Client: My target is a peroxiredoxin with this sequence: MDLAGRRFGLMLSTDPAHPNLQTAIGLSSAALTRGADVYLYLIDDGVAAVEDPRVQGLAERGAKLFVCAYGCQKRRLPLSERATNCGLVVLTDVINGTERFLALN

The starting binder is this nanobody: EVQLVESGGGLVQAGGSLRLSCAASGFAFADSAMGWYRQAPGKQRVVVASIDAIFRTKYPDSVKGRFTISRDNAKNTVYLQMNSLKPEDTAVYYCAKYLDSGGKEVSHWGQGTQVTVSS

Predicted structure:
Amino acid sequence: MDLAGRRFGLMLSTDPAHPNLQTAIGLSSAALTRGADVYLYLIDDGVAAVEDPRVQGLAERGAKLFVCAYGCQKRRLPLSERATNCGLVVLTDVINGTERFLALN
Amino acid sequence: EVQLVESGGGLVQAGGSLRLSCAASGFAFADSAMGWYRQAPGKQRVVVASIDAIFRTKYPDSVKGRFTISRDNAKNTVYLQMNSLKPEDTAVYYCAKYLDSGGKEVSHWGQGTQVTVSS
Repeated sequence: MDLAGRRFGLMLSTDPAHPNLQTAIGLSSAALTRGADVYLYLIDDGVAAVEDPRVQGLAERGAKLFVCAYGCQKRRLPLSERATNCGLVVLTDVINGTERFLALN
Repeated sequence: EVQLVESGGGLVQAGGSLRLSCAASGFAFADSAMGWYRQAPGKQRVVVASIDAIFRTKYPDSVKGRFTISRDNAKNTVYLQMNSLKPEDTAVYYCAKYLDSGGKEVSHWGQGTQVTVSS
């Protein structure tokens, strides 16, 4: 159950009402409990989840939280001061920089 | 226009600490890899820390465990915390922006800030 030093990445593209949000939170929480480095990237409709208290709780536990800035702009959502607002090049870096990567579409 | 403005340098006694800051503007900061370099008189400019867009860091053995690079993407600022300073750390320290997110080739340099460590 020791995942120390392992890098786990998730991408979430569905809106907050979709069951994928609960799945992303659950998987991220379990990975953090096992000592993994967690990278959570919110894209498309998933950008609307950035201020969810459960998502912010993951960041407070050390998860790296990324949000597609273009997705926020297109949806006229404010950029969060509690996440990394970035472009798609960073999503590529998350995919290439993690040992396990999961996309929740 | 890319701008990198270093601050926080100065004179410090051996064993002391300094924190350098680099205020960045004119580019998509959160998408970029950043670094700190130093140049002692008569020597080549060498990397002392780098950080990529997903917060992975690298340090040469000469500073590992003593120096820490970090970034605040909300403030477009990169930092270098320098602890347990030695006289051989005396140099001009430069903030660097890399060409891409991977941190291979420097595209822009700051003007530098002097750090002097006395014994």

Where does it sit?

Consultant: On a patch formed by the target's strands, which carry Arg7, Tyr39, Lys64, Phe66 and Thr84 to Cys86, and its helical residues Val89, Val90, Asp93, Val94 and Gly97. Numbering runs sequentially along each chain, without an antibody scheme. All structures and binding effects here are computed predictions, not measurements.

In the binder's CDR1 loop, Asp31 lies against target Val89 and hydrogen-bonds to the Gly87 backbone. In CDR2, Ile54 and Phe55 gather around target Phe66, while Arg56 is near target Arg7. The binder's framework Asn73 hydrogen-bonds to target Thr84, and its CDR3 Ser101 to target Asp93.

Client: Does the binder mutant A30V weaken or strengthen the association?

Consultant: It weakens it greatly, in the prediction. Ala30 in CDR1 only grazes the target's Thr84, Asn85, Cys86 and Val90, and with valine no reliable binding pose emerges. Those light contacts don't explain so large a loss. The starting design remains the current lead.

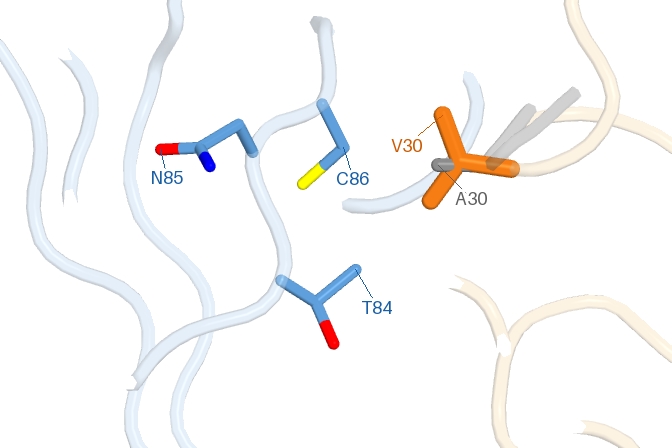
A30V beside target Thr84, Asn85 and Cys86, with the old side chain gray, the new one orange and the target's residues blue. Here and below, any dashes link polar atoms that lie close in one sampled model; only those that persist from model to model count as bonds in the text.

Client: With F55W, is binding tightened or loosened?

Consultant: Loosened, by the look of the prediction. The binder's Phe55 rests against target Lys64 and Phe66, and tryptophan keeps both partners. The larger ring may fit less comfortably, though the contacts alone don't show why. Phenylalanine stays.

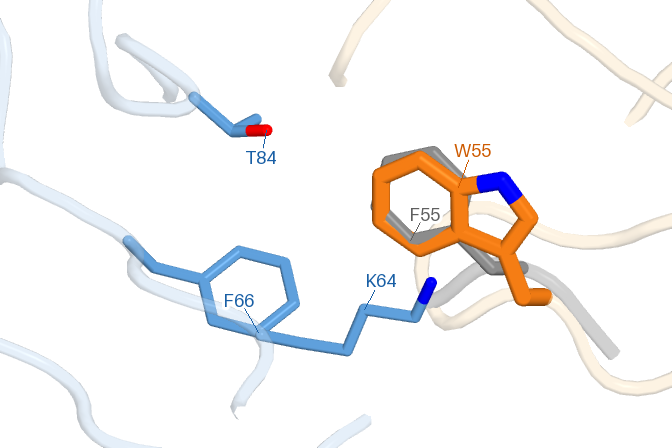
F55W with target Lys64, Phe66 and Thr84.

Client: Suppose someone swaps in A30S and S101Y. Is that an upgrade?

Consultant: No, a large predicted downgrade. The mutant has no dependable pose, whereas the current lead has Ala30 brushing the target around Thr84 and Ser101 bonding to target Asp93. Tyrosine holds its hydroxyl much farther out than serine and may be unable to keep that bond, but either replacement could be responsible.

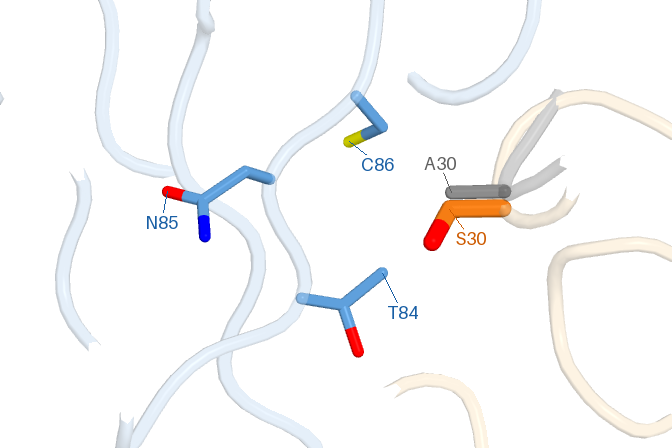
A30S with target Thr84, Asn85 and Cys86.

Client: Say whether I54L with F55H raises binding.

Consultant: It doesn't; it sharply lowers predicted binding. The binder's Ile54 nestles against target Tyr39, Phe66, Asp93 and Val94, with its neighbor Phe55 covering target Lys64 and Phe66. The mutant can't be placed with confidence. Leucine branches at a different carbon and histidine is smaller and more polar than phenylalanine, so together they may spoil a largely hydrophobic fit.

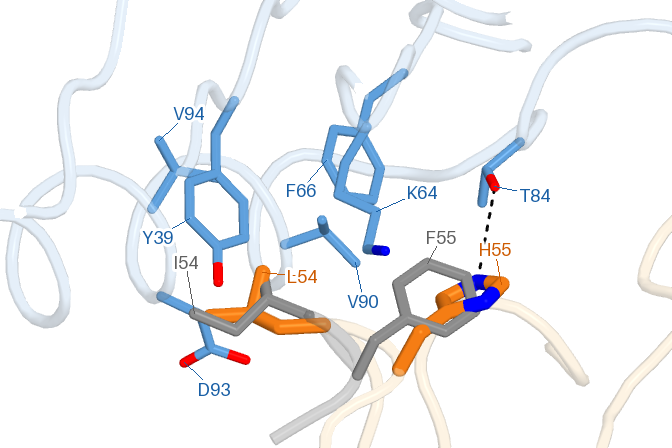
I54L and F55H among target residues including Tyr39, Lys64, Phe66, Asp93 and Val94.

Client: Tell me if D31I with R56S compromises binding.

Consultant: Yes, modelled binding is badly compromised. Serine removes the binder's positive charge beside target Arg7, which sounds helpful, but isoleucine has no polar side chain to stand in for Asp31 near the target's Gly87 backbone. No convincing pose results, and the two effects can't be separated.

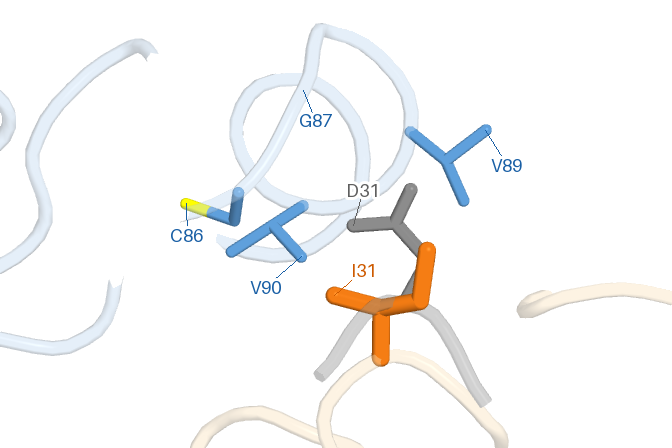
D31I with target Cys86, Gly87, Val89 and Val90.

Client: How does F55Q fare against the current lead?

Consultant: It is predicted to fare far worse. A flexible, polar side chain replaces the ring that lies on target Lys64 and Phe66, and the binder's placement becomes uncertain. Since this is a lone replacement, it suggests that the ring is an important anchor.

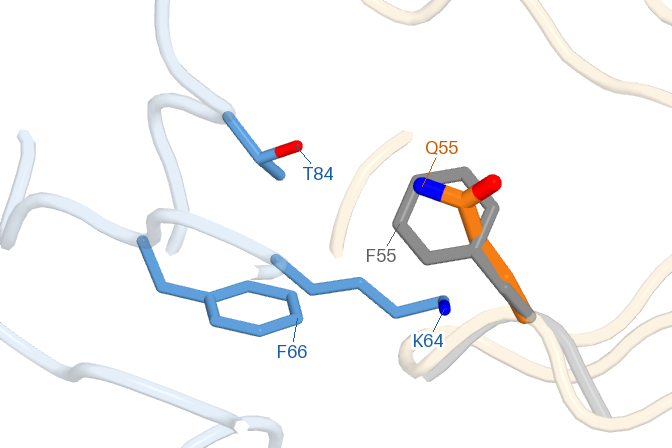
F55Q with target Lys64, Phe66 and Thr84.

Client: Does A53S weaken or strengthen the association?

Consultant: It strengthens it, as computed. Ala53 in CDR2 makes only glancing contact with target Phe66, Val90 and Asp93, while serine forms a hydrogen bond to that aspartate. A hydroxyl adds little bulk and suits a carboxylate, which probably explains the gain. A53S is carried forward in the current lead.

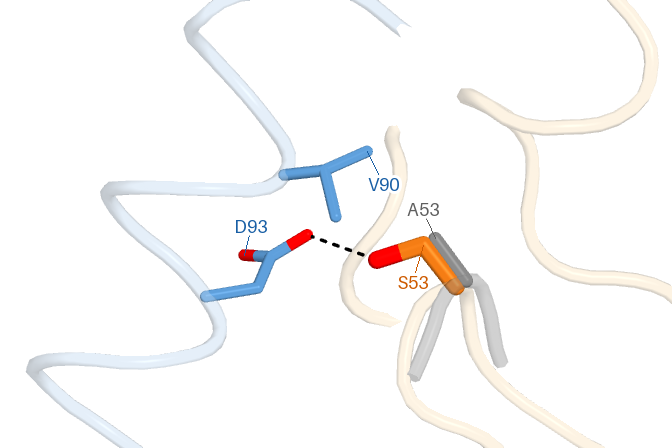
A53S with target Val90 and Asp93.

Client: With D31M and I54T, is binding tightened or loosened?

Consultant: Loosened a great deal, going by the prediction. There is no trustworthy pose for this mutant. Methionine removes the binder's carboxylate near target Gly87 and Val89. Threonine keeps isoleucine's branching but offers less hydrophobic surface to target Tyr39, Phe66 and Val94. Either loss could matter.

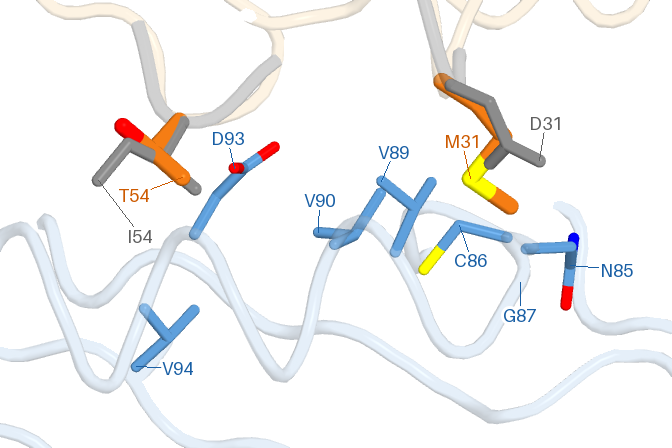
D31M and I54T laid onto the earlier design's pose, with target residues including Gly87, Val89, Asp93 and Val94.

Client: Suppose D31Y goes in. Is that an upgrade?

Consultant: No, it is expected to be a steep downgrade. Like the binder's Asp31, tyrosine hydrogen-bonds to the target's Gly87 backbone, but it leans on target Cys86 instead of Val89. Keeping that bond is evidently not enough. Aspartate's small size, its charge or its contact with Val89 may count for more.

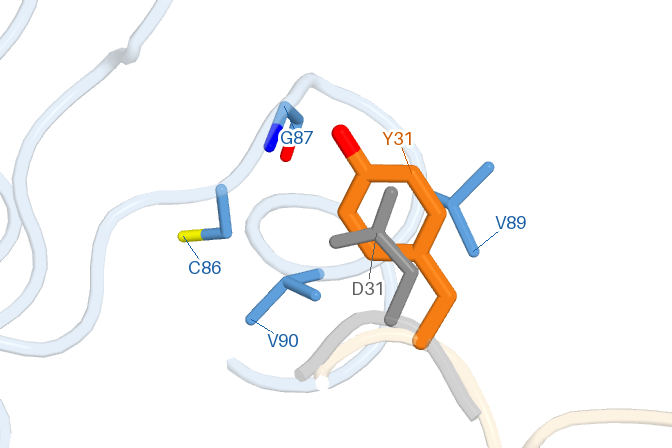
D31Y with target Cys86, Gly87, Val89 and Val90.

Client: Say whether F55M with S101G raises binding.

Consultant: It doesn't; computed binding falls a long way. Methionine is hydrophobic but has no flat ring for target Lys64 and Phe66, and glycine has no hydroxyl for target Asp93. The mutant lacks a reliable pose, perhaps because separate supports are weakened at once.

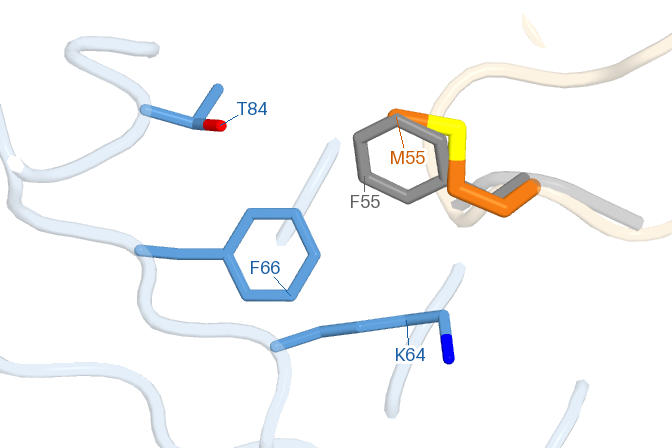
F55M with target Lys64, Phe66 and Thr84.

Client: Tell me if F55S with R56Q compromises binding.

Consultant: Yes, severely, according to the prediction. The binder's Ser55 loses target Phe66 and only skims Lys64. Its Arg56 lies against target Arg7 in the current lead; glutamine keeps that contact, reaches target Gly97 and hydrogen-bonds to its backbone. Given F55Q, the likely reading is that losing the ring outweighs whatever glutamine adds.

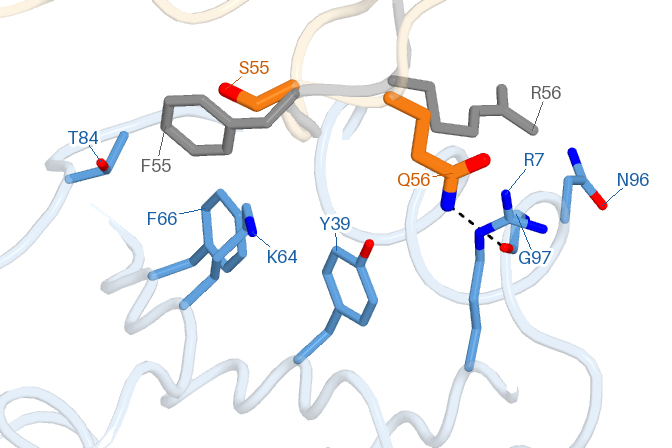
F55S and R56Q among target residues including Arg7, Lys64, Phe66 and Gly97.

Client: Briefly, how does S53R with I54P fare against the current lead?

Consultant: It fares much worse in the modelling. A long arginine replaces the small serine bonded to target Asp93, while proline constrains the loop and removes the isoleucine that fits against target Tyr39, Phe66 and Val94. Arginine might attract the aspartate, yet no clear pose appears. Crowding and loop distortion are both plausible causes.

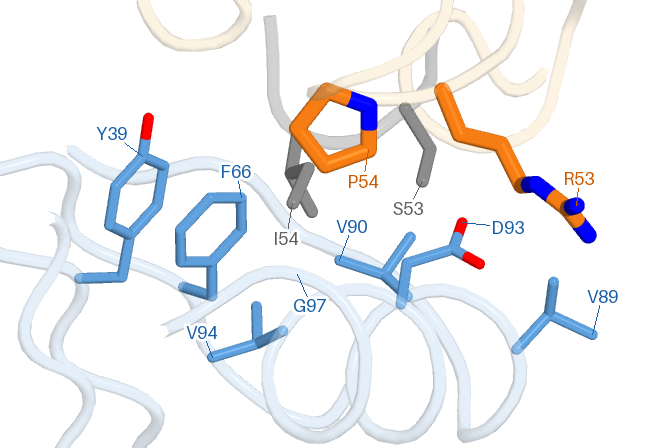
S53R and I54P among target residues including Tyr39, Phe66, Asp93 and Val94.

Client: Does D31I with R56L weaken or strengthen the association?

Consultant: It is predicted to weaken it greatly. The binder gives up Asp31, which meets target Gly87 and Val89, and Arg56, which meets target Arg7, and where it then sits is unclear. Both mutants containing D31I do badly, which casts suspicion on that replacement, though neither isolates it.

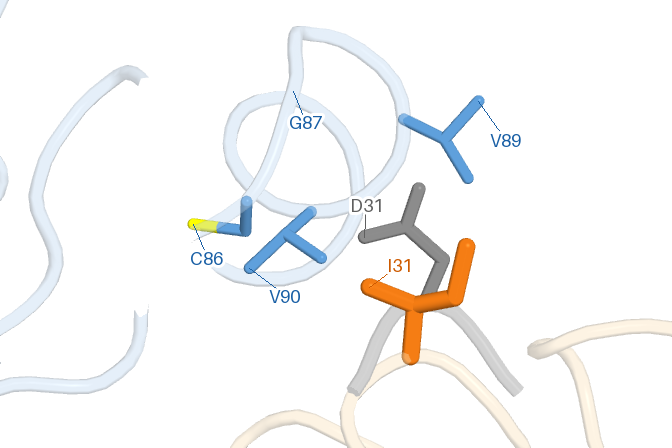
D31I with target Cys86, Gly87, Val89 and Val90.

Client: With R56I and G102E, is binding tightened or loosened?

Consultant: Tightened, by the look of the model. The binder's Ile56 still lies against target Arg7, plausibly keeping the packing without the repulsion between two positive charges. Position 102 in CDR3 has no lasting target contact as either glycine or glutamate, but could affect loop shape or overall charge. The credit belongs to the pair, and both join A53S in the current lead.

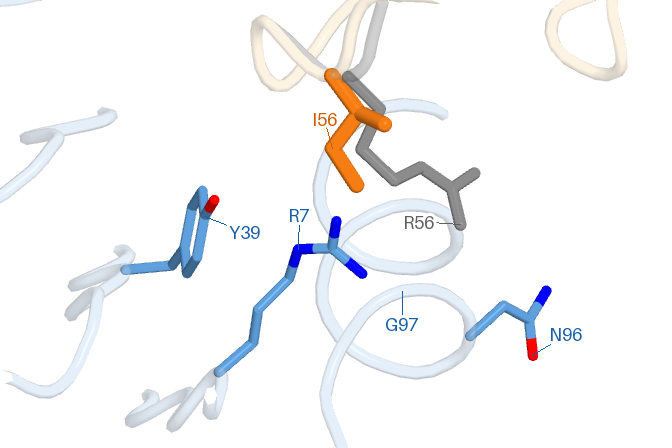
R56I with target Arg7, Tyr39, Asn96 and Gly97.

Client: Suppose someone swaps in A30V and D52N. Is that an upgrade?

Consultant: Yes, a predicted upgrade. The binder's Val30 grazes target Thr84, Asn85, Cys86 and Val90 just as alanine does. Position 52 in CDR2 has no consistent target contact before or after, and binder Asp31 loses its hydrogen bond to target Gly87, so the contacts don't explain the gain.

A30V alone does very badly in the starting design. Here it comes with D52N, which removes a negative charge, and with the replacements already kept, so its effect may depend on its surroundings. Both are carried into the current lead.

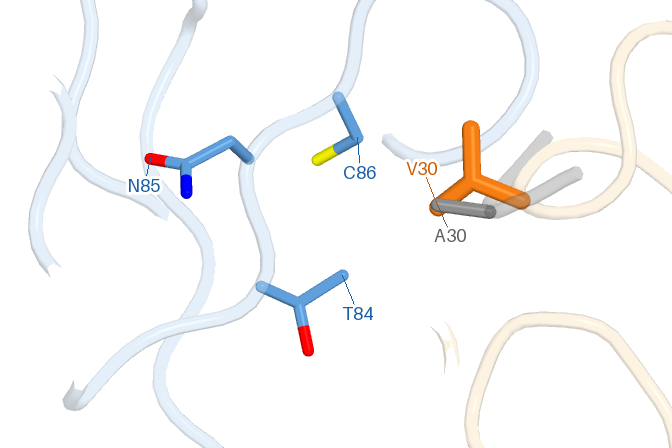
A30V with target Thr84, Asn85 and Cys86.

Client: Say whether V30I with F55N raises binding.

Consultant: It doesn't; predicted binding is far lower. The binder's Ile30 settles against target Thr84, which valine only brushes, but its Asn55 loses target Lys64 and Phe66 and finds no steady partner. The missing ring is the likelier cause, in line with F55Q, although isoleucine may contribute. Neither is kept.

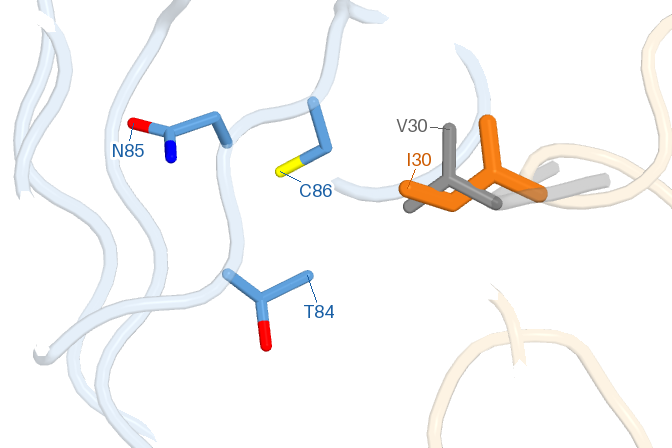
V30I with target Thr84, Asn85 and Cys86.

Client: Which design comes out best overall?

Consultant: The one carrying A30V, D52N, A53S, R56I and G102E. It is predicted to bind far better than the start, and its interface is modelled with confidence. Its sequence is: EVQLVESGGGLVQAGGSLRLSCAASGFAFVDSAMGWYRQAPGKQRVVVASINSIFITKYPDSVKGRFTISRDNAKNTVYLQMNSLKPEDTAVYYCAKYLDSEGKEVSHWGQGTQVTVSS

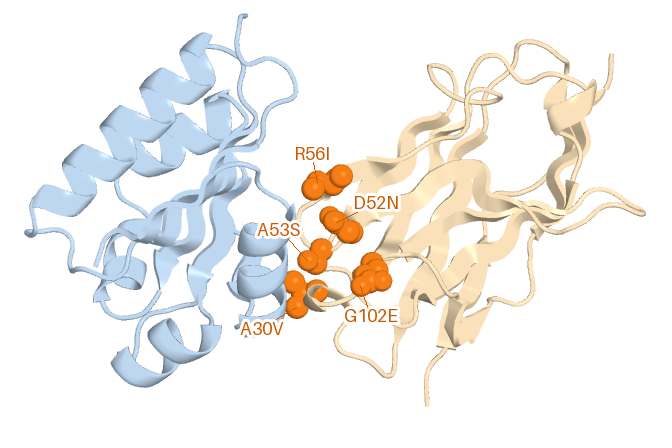
The whole final complex, with the target pale blue, the binder pale orange and the side chains that differ from the start as orange spheres.

Client: So what does this target want from a binder?

Consultant: The predictions favor a hydrophobic center in CDR2, with Ile54 against target Tyr39, Phe66, Asp93 and Val94, and Phe55 against target Lys64 and Phe66. The case for phenylalanine is firmer, since tryptophan and glutamine each do worse alone, while Ile54 changes only alongside other residues.

Around that center, they favor small hydrogen-bond donors, the binder's Ser53 and Ser101, for target Asp93, with the gain isolated only for Ser53. They also favor keeping the binder's compact Asp31 against target Val89, even without its backbone hydrogen bond. Uncharged Ile56 appears to suit target Arg7, at least together with G102E, while the binder's Val30 and Asn52 are supported only as a pair in this background.

They argue against enlarging or removing the ring at binder position 55 and against bulky or hydrophobic residues at 31. More tentatively, they discourage reshaping Ile54 or giving up either serine that faces target Asp93.